# Editing a nanobody against a DUF3718 domain-containing protein

An arginine on a target loop was the most distinctive residue of this site: the starting nanobody paired with its charge, hydrogen-bonded to its backbone and laid an aromatic ring against it. The target was a DUF3718 domain-containing protein from an unclassified Aliiglaciecola. All structures here were modeled, and all binding outcomes were predicted from them rather than measured.

Target sequence: MIRKLFIILTFVMINVFYASNAKGDINTALNSLCAIVASDDYSNLQQKLTEMRTQYRLKLQHYYDGISCGGQSLIRTALLNEAHHTAQLLMKNLPKSKLTAPERDGKTLRQWINEKNLMGTPSSDVLSNQL

Starting nanobody: QVQLQESGGGLVQAGGSLRLSCAASGTTDVVIMMGWYRQAPGKEREFVAAIYDGGNTDYADSVKGRFTISRDNAKNTVYLQMNSLKPEDTAVYYCAVIVINPDTPVLLEYWGQGTQVTVSS

In silico complex, binder last:
Amino acid sequence: MIRKLFIILTFVMINVFYASNAKGDINTALNSLCAIVASDDYSNLQQKLTEMRTQYRLKLQHYYDGISCGGQSLIRTALLNEAHHTAQLLMKNLPKSKLTAPERDGKTLRQWINEKNLMGTPSSDVLSNQL
Amino acid sequence: QVQLQESGGGLVQAGGSLRLSCAASGTTDVVIMMGWYRQAPGKEREFVAAIYDGGNTDYADSVKGRFTISRDNAKNTVYLQMNSLKPEDTAVYYCAVIVINPDTPVLLEYWGQGTQVTVSS
Repeated sequence: MIRKLFIILTFVMINVFYASNAKGDINTALNSLCAIVASDDYSNLQQKLTEMRTQYRLKLQHYYDGISCGGQSLIRTALLNEAHHTAQLLMKNLPKSKLTAPERDGKTLRQWINEKNLMGTPSSDVLSNQL
Repeated sequence: QVQLQESGGGLVQAGGSLRLSCAASGTTDVVIMMGWYRQAPGKEREFVAAIYDGGNTDYADSVKGRFTISRDNAKNTVYLQMNSLKPEDTAVYYCAVIVINPDTPVLLEYWGQGTQVTVSS
């Protein structure tokens, strides 16, 4: 007795980014930002900011306020870790109005830097030059 | 958890106009971007227009001057006014919404099911 096997070509999933498809999960791009910033990884940060712009059409100003690294913004995280190159790159990628506005705790970067006794660091000088 | 309701697609003659709408519901997270993408038969999905929190807009070069994106924050609804329509605008148009949960942080990307726009010559 010959058994006939039918191979059912059951699916052409027209995968129009219907749900979980991945040329890069937006959250994979974000999940590493805190560590990249804290470790002063300038080249990786630049790559991630570019990825957000080109793949998701998000500039740093669009998501900056929505990221917390242990309760701190990305720029504050850089400053607390003496990550002067990532601090500079972050500040260059934000409009001046964002750099002068109160952050989530109601304090501006300048106010917070003064309270943390971080005045006169290379990163605080970069903030002054960007303003 | 975000639910998107698209409307306004259809058949229109070249030179005509359509207005798409997409209402977002089911979230208290911050909506950082609402936008439109389109996919024509045999082509990859392409960006059309976006509006960001704060009101800034972005457009694909192919639609600048003809399409206008706008947002009604009270209704959490985005609109795409499409004027001077061409046969090459024929596609399925998808609403996309990006929200952020600040506590994690995480961005969540939601897509509508699409609405057909057909522009006949």

Residues are numbered sequentially along each chain, without an antibody numbering scheme.

That arginine, target Arg57, met the binder's Asp58 and Tyr52 in CDR2 and Phe47 in the framework. Next door, target Leu58 lay among binder Ile32, Met33, Tyr52 and Ile98. CDR3 also reached target Ile26, Asn27, Leu30, Gly66 and Ile67. Each variant was compared with its parent, the best design up to that point.

## 1. Asp58Thr/Pro102Gln

With Asp58Thr/Pro102Gln swapped in, the nanobody ended up a weaker predicted binder. Binder Asp58 had formed a salt bridge with target Arg57, whereas neutral threonine found no lasting contact. In CDR3, Pro102 had only grazed the target, and glutamine made a backbone hydrogen bond with target Arg104. The pose shifted, and binder Trp111 met target Ala22. Losing the charge pair was a plausible cause, but neither edit was tested alone.

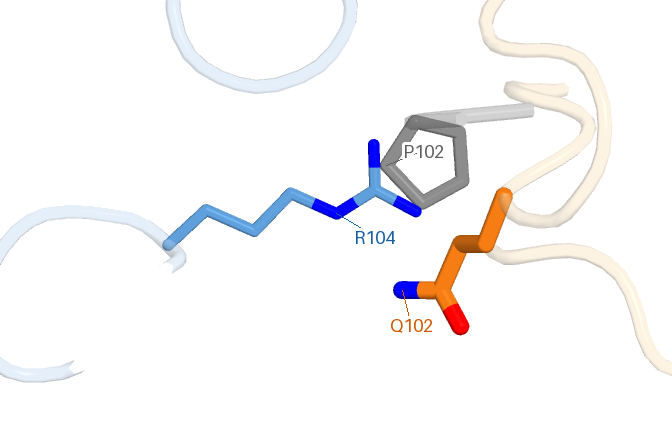
Pro102Gln near target Arg104, with the old binder laid onto the new pose, the old side chain gray, the new one orange and the target blue. Dashes in these pictures mark polar contacts in a single prediction; the text counts only contacts that most of the models share.

## 2. Val106Arg

When it came to Val106Arg, predicted binding stayed about where it was. This CDR3 valine had rested against target Asn27, which arginine only brushed. Binder Tyr52 meanwhile gained packing against target Arg57, perhaps offsetting the loss. The parent was kept.

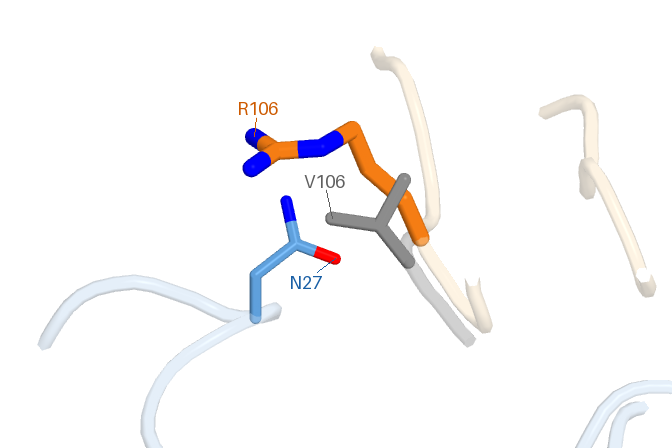
Val106Arg beside target Asn27.

## 3. Ile100Thr

There was reason to expect that Ile100Thr made binding neither stronger nor weaker. The smaller, polar threonine gave up a CDR3 contact with target Gly66. The pose moved, and binder Tyr52 traded packing on target Leu58 for Arg57. The Gly66 contact therefore seemed dispensable, though the edit was not kept.

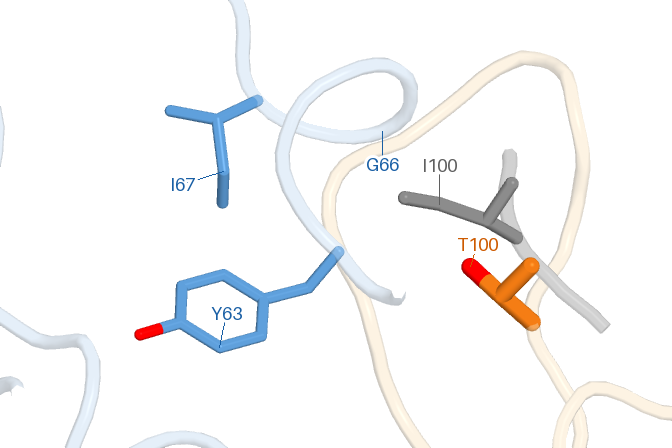
Ile100Thr with target Tyr63, Gly66 and Ile67.

## 4. Tyr52His

Our model estimated that Tyr52His diminished binding. Histidine preserved tyrosine's hydrogen bond to the backbone of target Arg57 and its packing against His62, but no longer reached Leu58. In the altered pose, binder Ile98 picked up target Ile26. The smaller ring apparently did tyrosine's polar job while covering less hydrophobic surface.

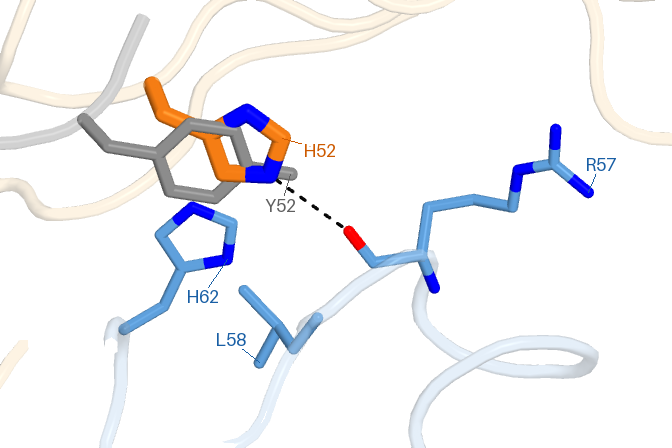
Tyr52His with target Arg57, Leu58 and His62.

## 5. Tyr52Phe

Swapping in Tyr52Phe left a far weaker binder by prediction. No reliable pose emerged, so new contacts could not be read. Phenylalanine is tyrosine without the hydroxyl, which suggested that the hydrogen bond to the target's Arg57 backbone mattered greatly. The milder loss with histidine, which kept that bond, agreed.

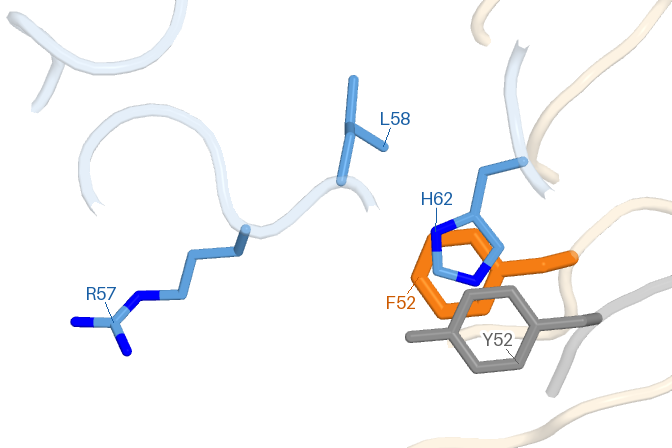
Tyr52Phe with target Arg57, Leu58 and His62.

## 6. Asp58Phe

As for Asp58Phe, computed binding got much worse. The nanobody could not be placed on the target with confidence. Phenylalanine cannot replace aspartate's salt bridge to target Arg57, and its bulky, nonpolar ring may also have fitted poorly beside this positively charged loop.

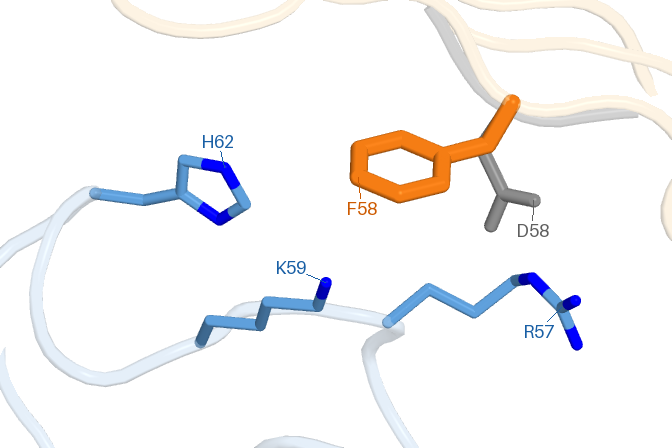
Asp58Phe laid onto the earlier design's pose, with target Arg57, Lys59 and His62.

## 7. Tyr52Met

There was reason to expect much weaker binding from Tyr52Met. Again the modeling gave no trustworthy arrangement. Methionine is hydrophobic, but it offered neither a flat ring for target His62 nor a hydrogen-bond donor for the Arg57 backbone. It shared that second shortcoming with phenylalanine, making it the likelier explanation.

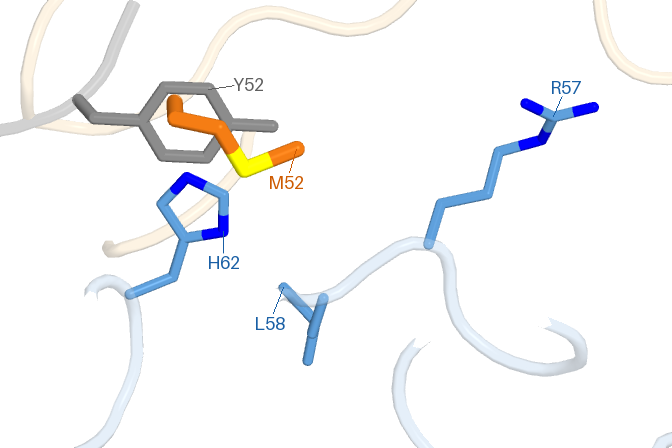
Tyr52Met with target Arg57, Leu58 and His62.

## 8. Met33Leu

By our model's estimate, Met33Leu reduced binding. Both side chains at this CDR1 position touched target Leu58, but binder Tyr52 lost its own contact with that leucine, while binder Leu107 gained one with target Tyr63. Branched leucine may have disturbed a cluster that flexible methionine accommodated.

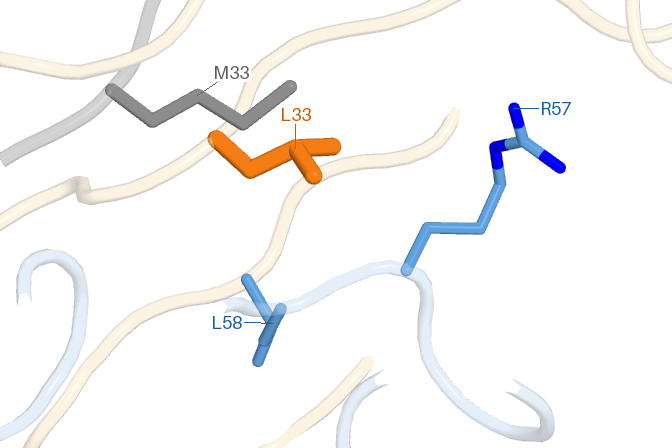
Met33Leu with target Arg57 and Leu58.

## 9. Pro102Trp

With Pro102Trp swapped in, the nanobody was predicted to bind much like its parent. Proline had skimmed target Gly66, Ser68 and Arg104, whereas tryptophan lay against Asp65 and Arg104. The pose changed, with binder Ile98 gaining target Ile26 and binder Pro105 losing target Ile67. The large ring seemed to redistribute packing without net benefit.

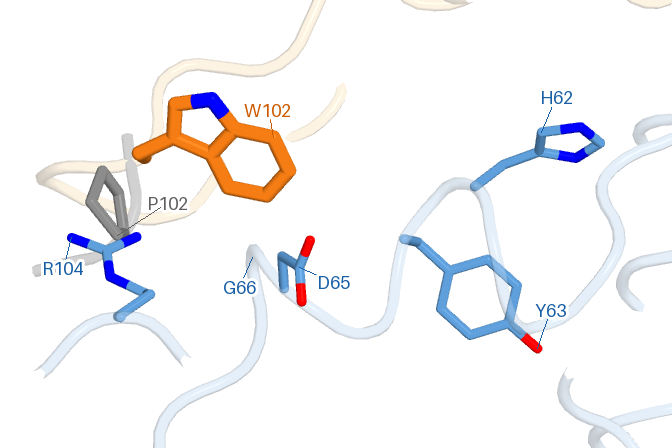
Pro102Trp with target His62, Tyr63, Asp65, Gly66 and Arg104.

## 10. Asp58Glu

When it came to Asp58Glu, modeled binding held roughly steady. Glutamate retained the salt bridge to target Arg57 despite its extra methylene, suggesting that charge mattered more here than exact length. The starting design remained the parent.

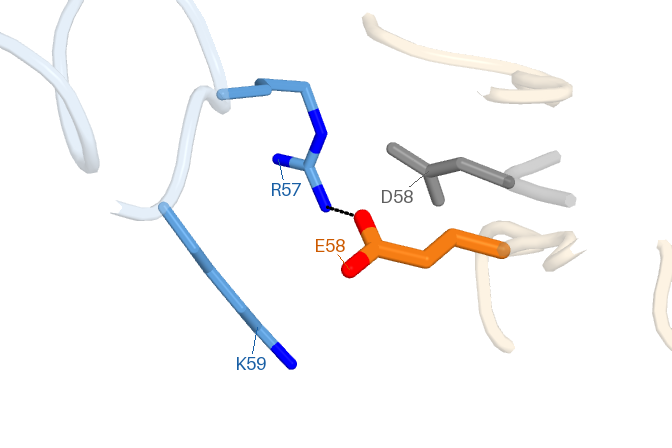
Asp58Glu with target Arg57 and Lys59.

## 11. Gly54Asp/Glu109Arg

There was reason to expect that Gly54Asp/Glu109Arg made binding stronger. In CDR2, Gly54 had lacked a steady partner, and aspartate hydrogen-bonded to target Gln61. In CDR3, Glu109 had scarcely reached target Tyr56, while arginine packed against it and formed a salt bridge with target Asp25. Binder Leu107 also met target Tyr63.

Reversing a negative charge near a target aspartate made chemical sense, but both edits added contacts and neither could take sole credit. This variant became the parent.

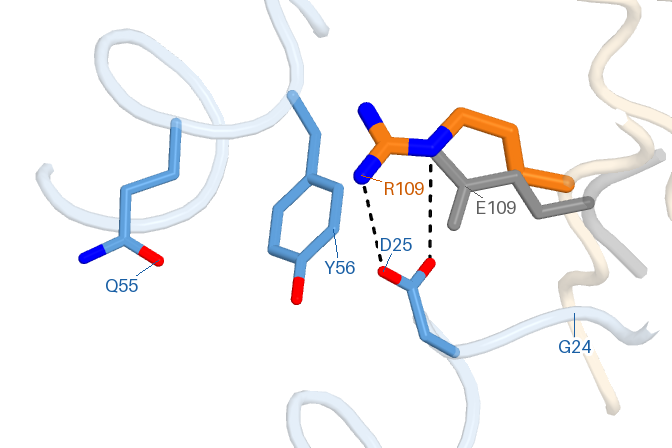
Glu109Arg, with the old binder laid onto the new pose, near target Gly24, Asp25, Gln55 and Tyr56.

## 12. Pro105Ala

Our model estimated that Pro105Ala boosted binding. In the parent, this CDR3 proline sat against target Gly66 and Ser68. Alanine instead touched target Leu30 and Ile67 and made a backbone-to-backbone hydrogen bond with Leu30.

Its neighbors rearranged too. Binder Val106 moved from target Asn27 to Ala29, and binder Leu108 took up Asn27. Binder Leu107 left target Tyr63 and paired its backbone with that of target Thr28. Proline lacks a backbone NH and restricts chain geometry, so replacing it probably let this stretch align with the target's strand. The edit was carried forward.

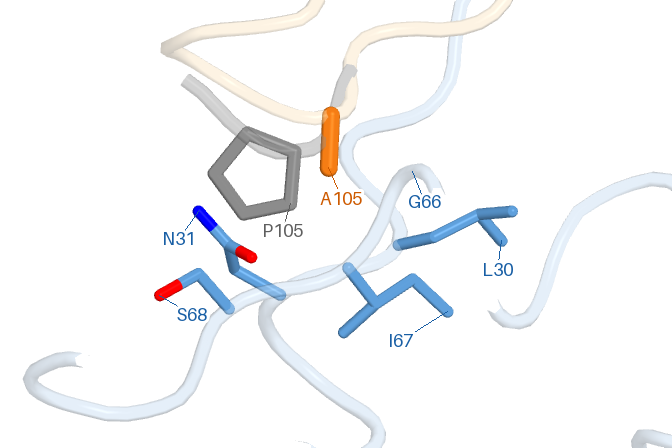
Pro105Ala with target Leu30, Asn31, Gly66, Ile67 and Ser68.

## 13. Asn56Asp

Swapping in Asn56Asp gave a stronger predicted binder. The CDR2 asparagine had made only glancing contact with target Gln61. Aspartate formed a salt bridge with target Lys59 and both hydrogen-bonded to and packed against His62. Because the two side chains are nearly the same size, the gain probably came from matching the loop's positive charge. This edit joined the parent.

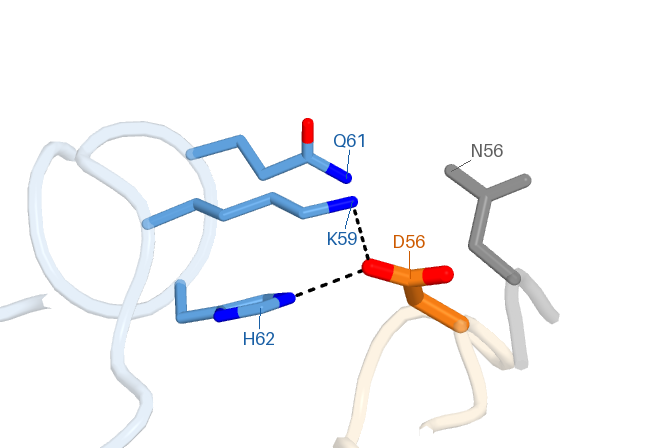
Asn56Asp with target Lys59, Gln61 and His62.

## 14. Asp58Glu/Leu108Asn

In the case of Asp58Glu/Leu108Asn, predicted binding got worse. Glutamate still paired with target Arg57, but asparagine lost most of leucine's contact with target Asn27. Binder Asp56 also stopped packing against target His62, and binder Arg109 lost its salt bridge to target Asp25. Asp58Glu alone had been neutral, which cast suspicion on Leu108Asn, although that test had used a different parent. Neither edit was kept.

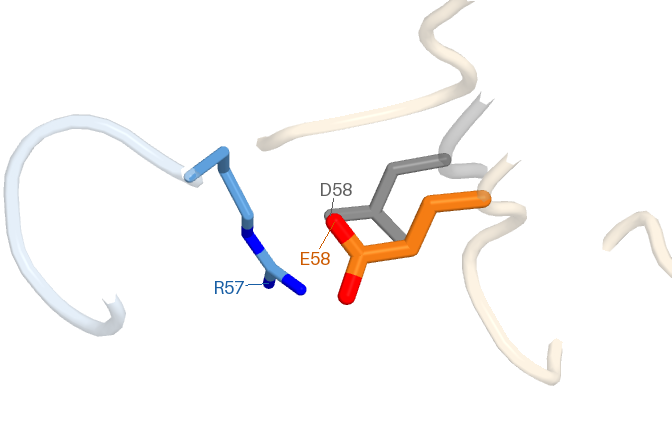
Asp58Glu beside target Arg57.

## 15. Val106Arg

On this parent, there was reason to expect that Val106Arg weakened binding. Valine had been resting on target Ala29, and arginine settled against Asn27 instead. The pose shifted, binder Leu107 gained a backbone hydrogen bond to target Asn27, and binder Arg109 lost its salt bridge with target Asp25. The same edit had been neutral in variant 2, perhaps because the realigned CDR3 and that salt bridge were not yet there to disturb. The edit was dropped.

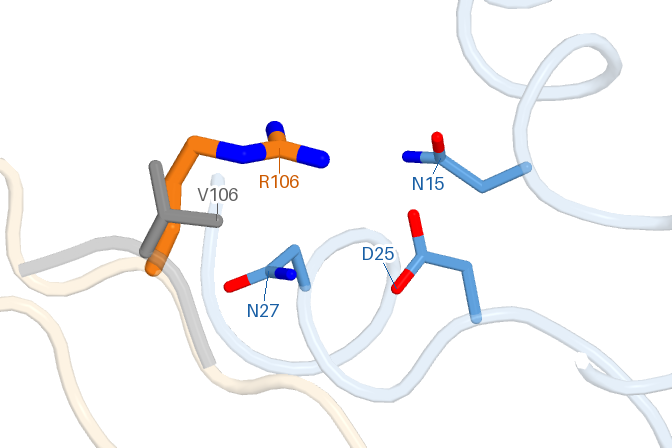
Val106Arg, with the old binder laid onto the new pose, near target Asn15, Asp25 and Asn27.

## The resulting design

The best design was variant 13, carrying Gly54Asp/Asn56Asp/Pro105Ala/Glu109Arg. It was predicted to bind far better than the starting nanobody, and its interface was modeled with confidence.

Final sequence: QVQLQESGGGLVQAGGSLRLSCAASGTTDVVIMMGWYRQAPGKEREFVAAIYDDGDTDYADSVKGRFTISRDNAKNTVYLQMNSLKPEDTAVYYCAVIVINPDTAVLLRYWGQGTQVTVSS

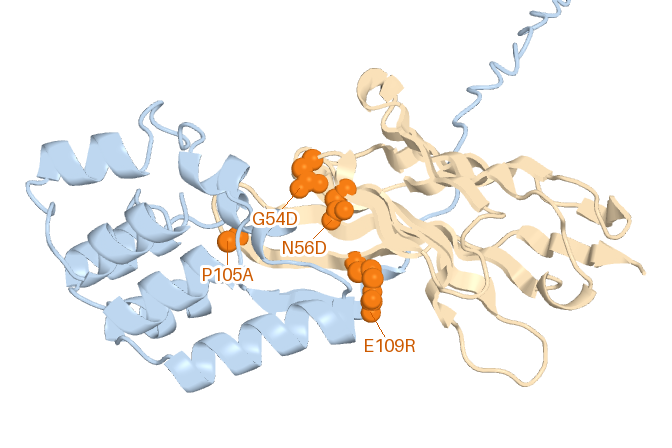
The whole final complex, with the target pale blue, the binder pale orange and the side chains that differ from the start as orange spheres.

## What this target wants from a binder

Against the target stretch from Arg57 to His62, the predictions favored an acidic CDR2 built around binder Tyr52, which supplied both a hydrogen-bond donor and a broad ring. They favored aspartate at binder position 56 and a carboxylate at 58. In CDR1, methionine was preferred to leucine at 33.

Along target Asp25 to Leu30, they favored a CDR3 able to pair backbones, with alanine at binder position 105 followed by hydrophobic Val106, Leu107 and Leu108. Binder Arg109 and Asp54, facing target Asp25 and Gln61 respectively, were supported only as a pair.

The predictions argued against removing the donor at binder position 52 or the charge at 58, keeping proline at 105, or placing arginine at 106 once CDR3 had aligned. The single edits tried at binder positions 100 and 102 made little predicted difference.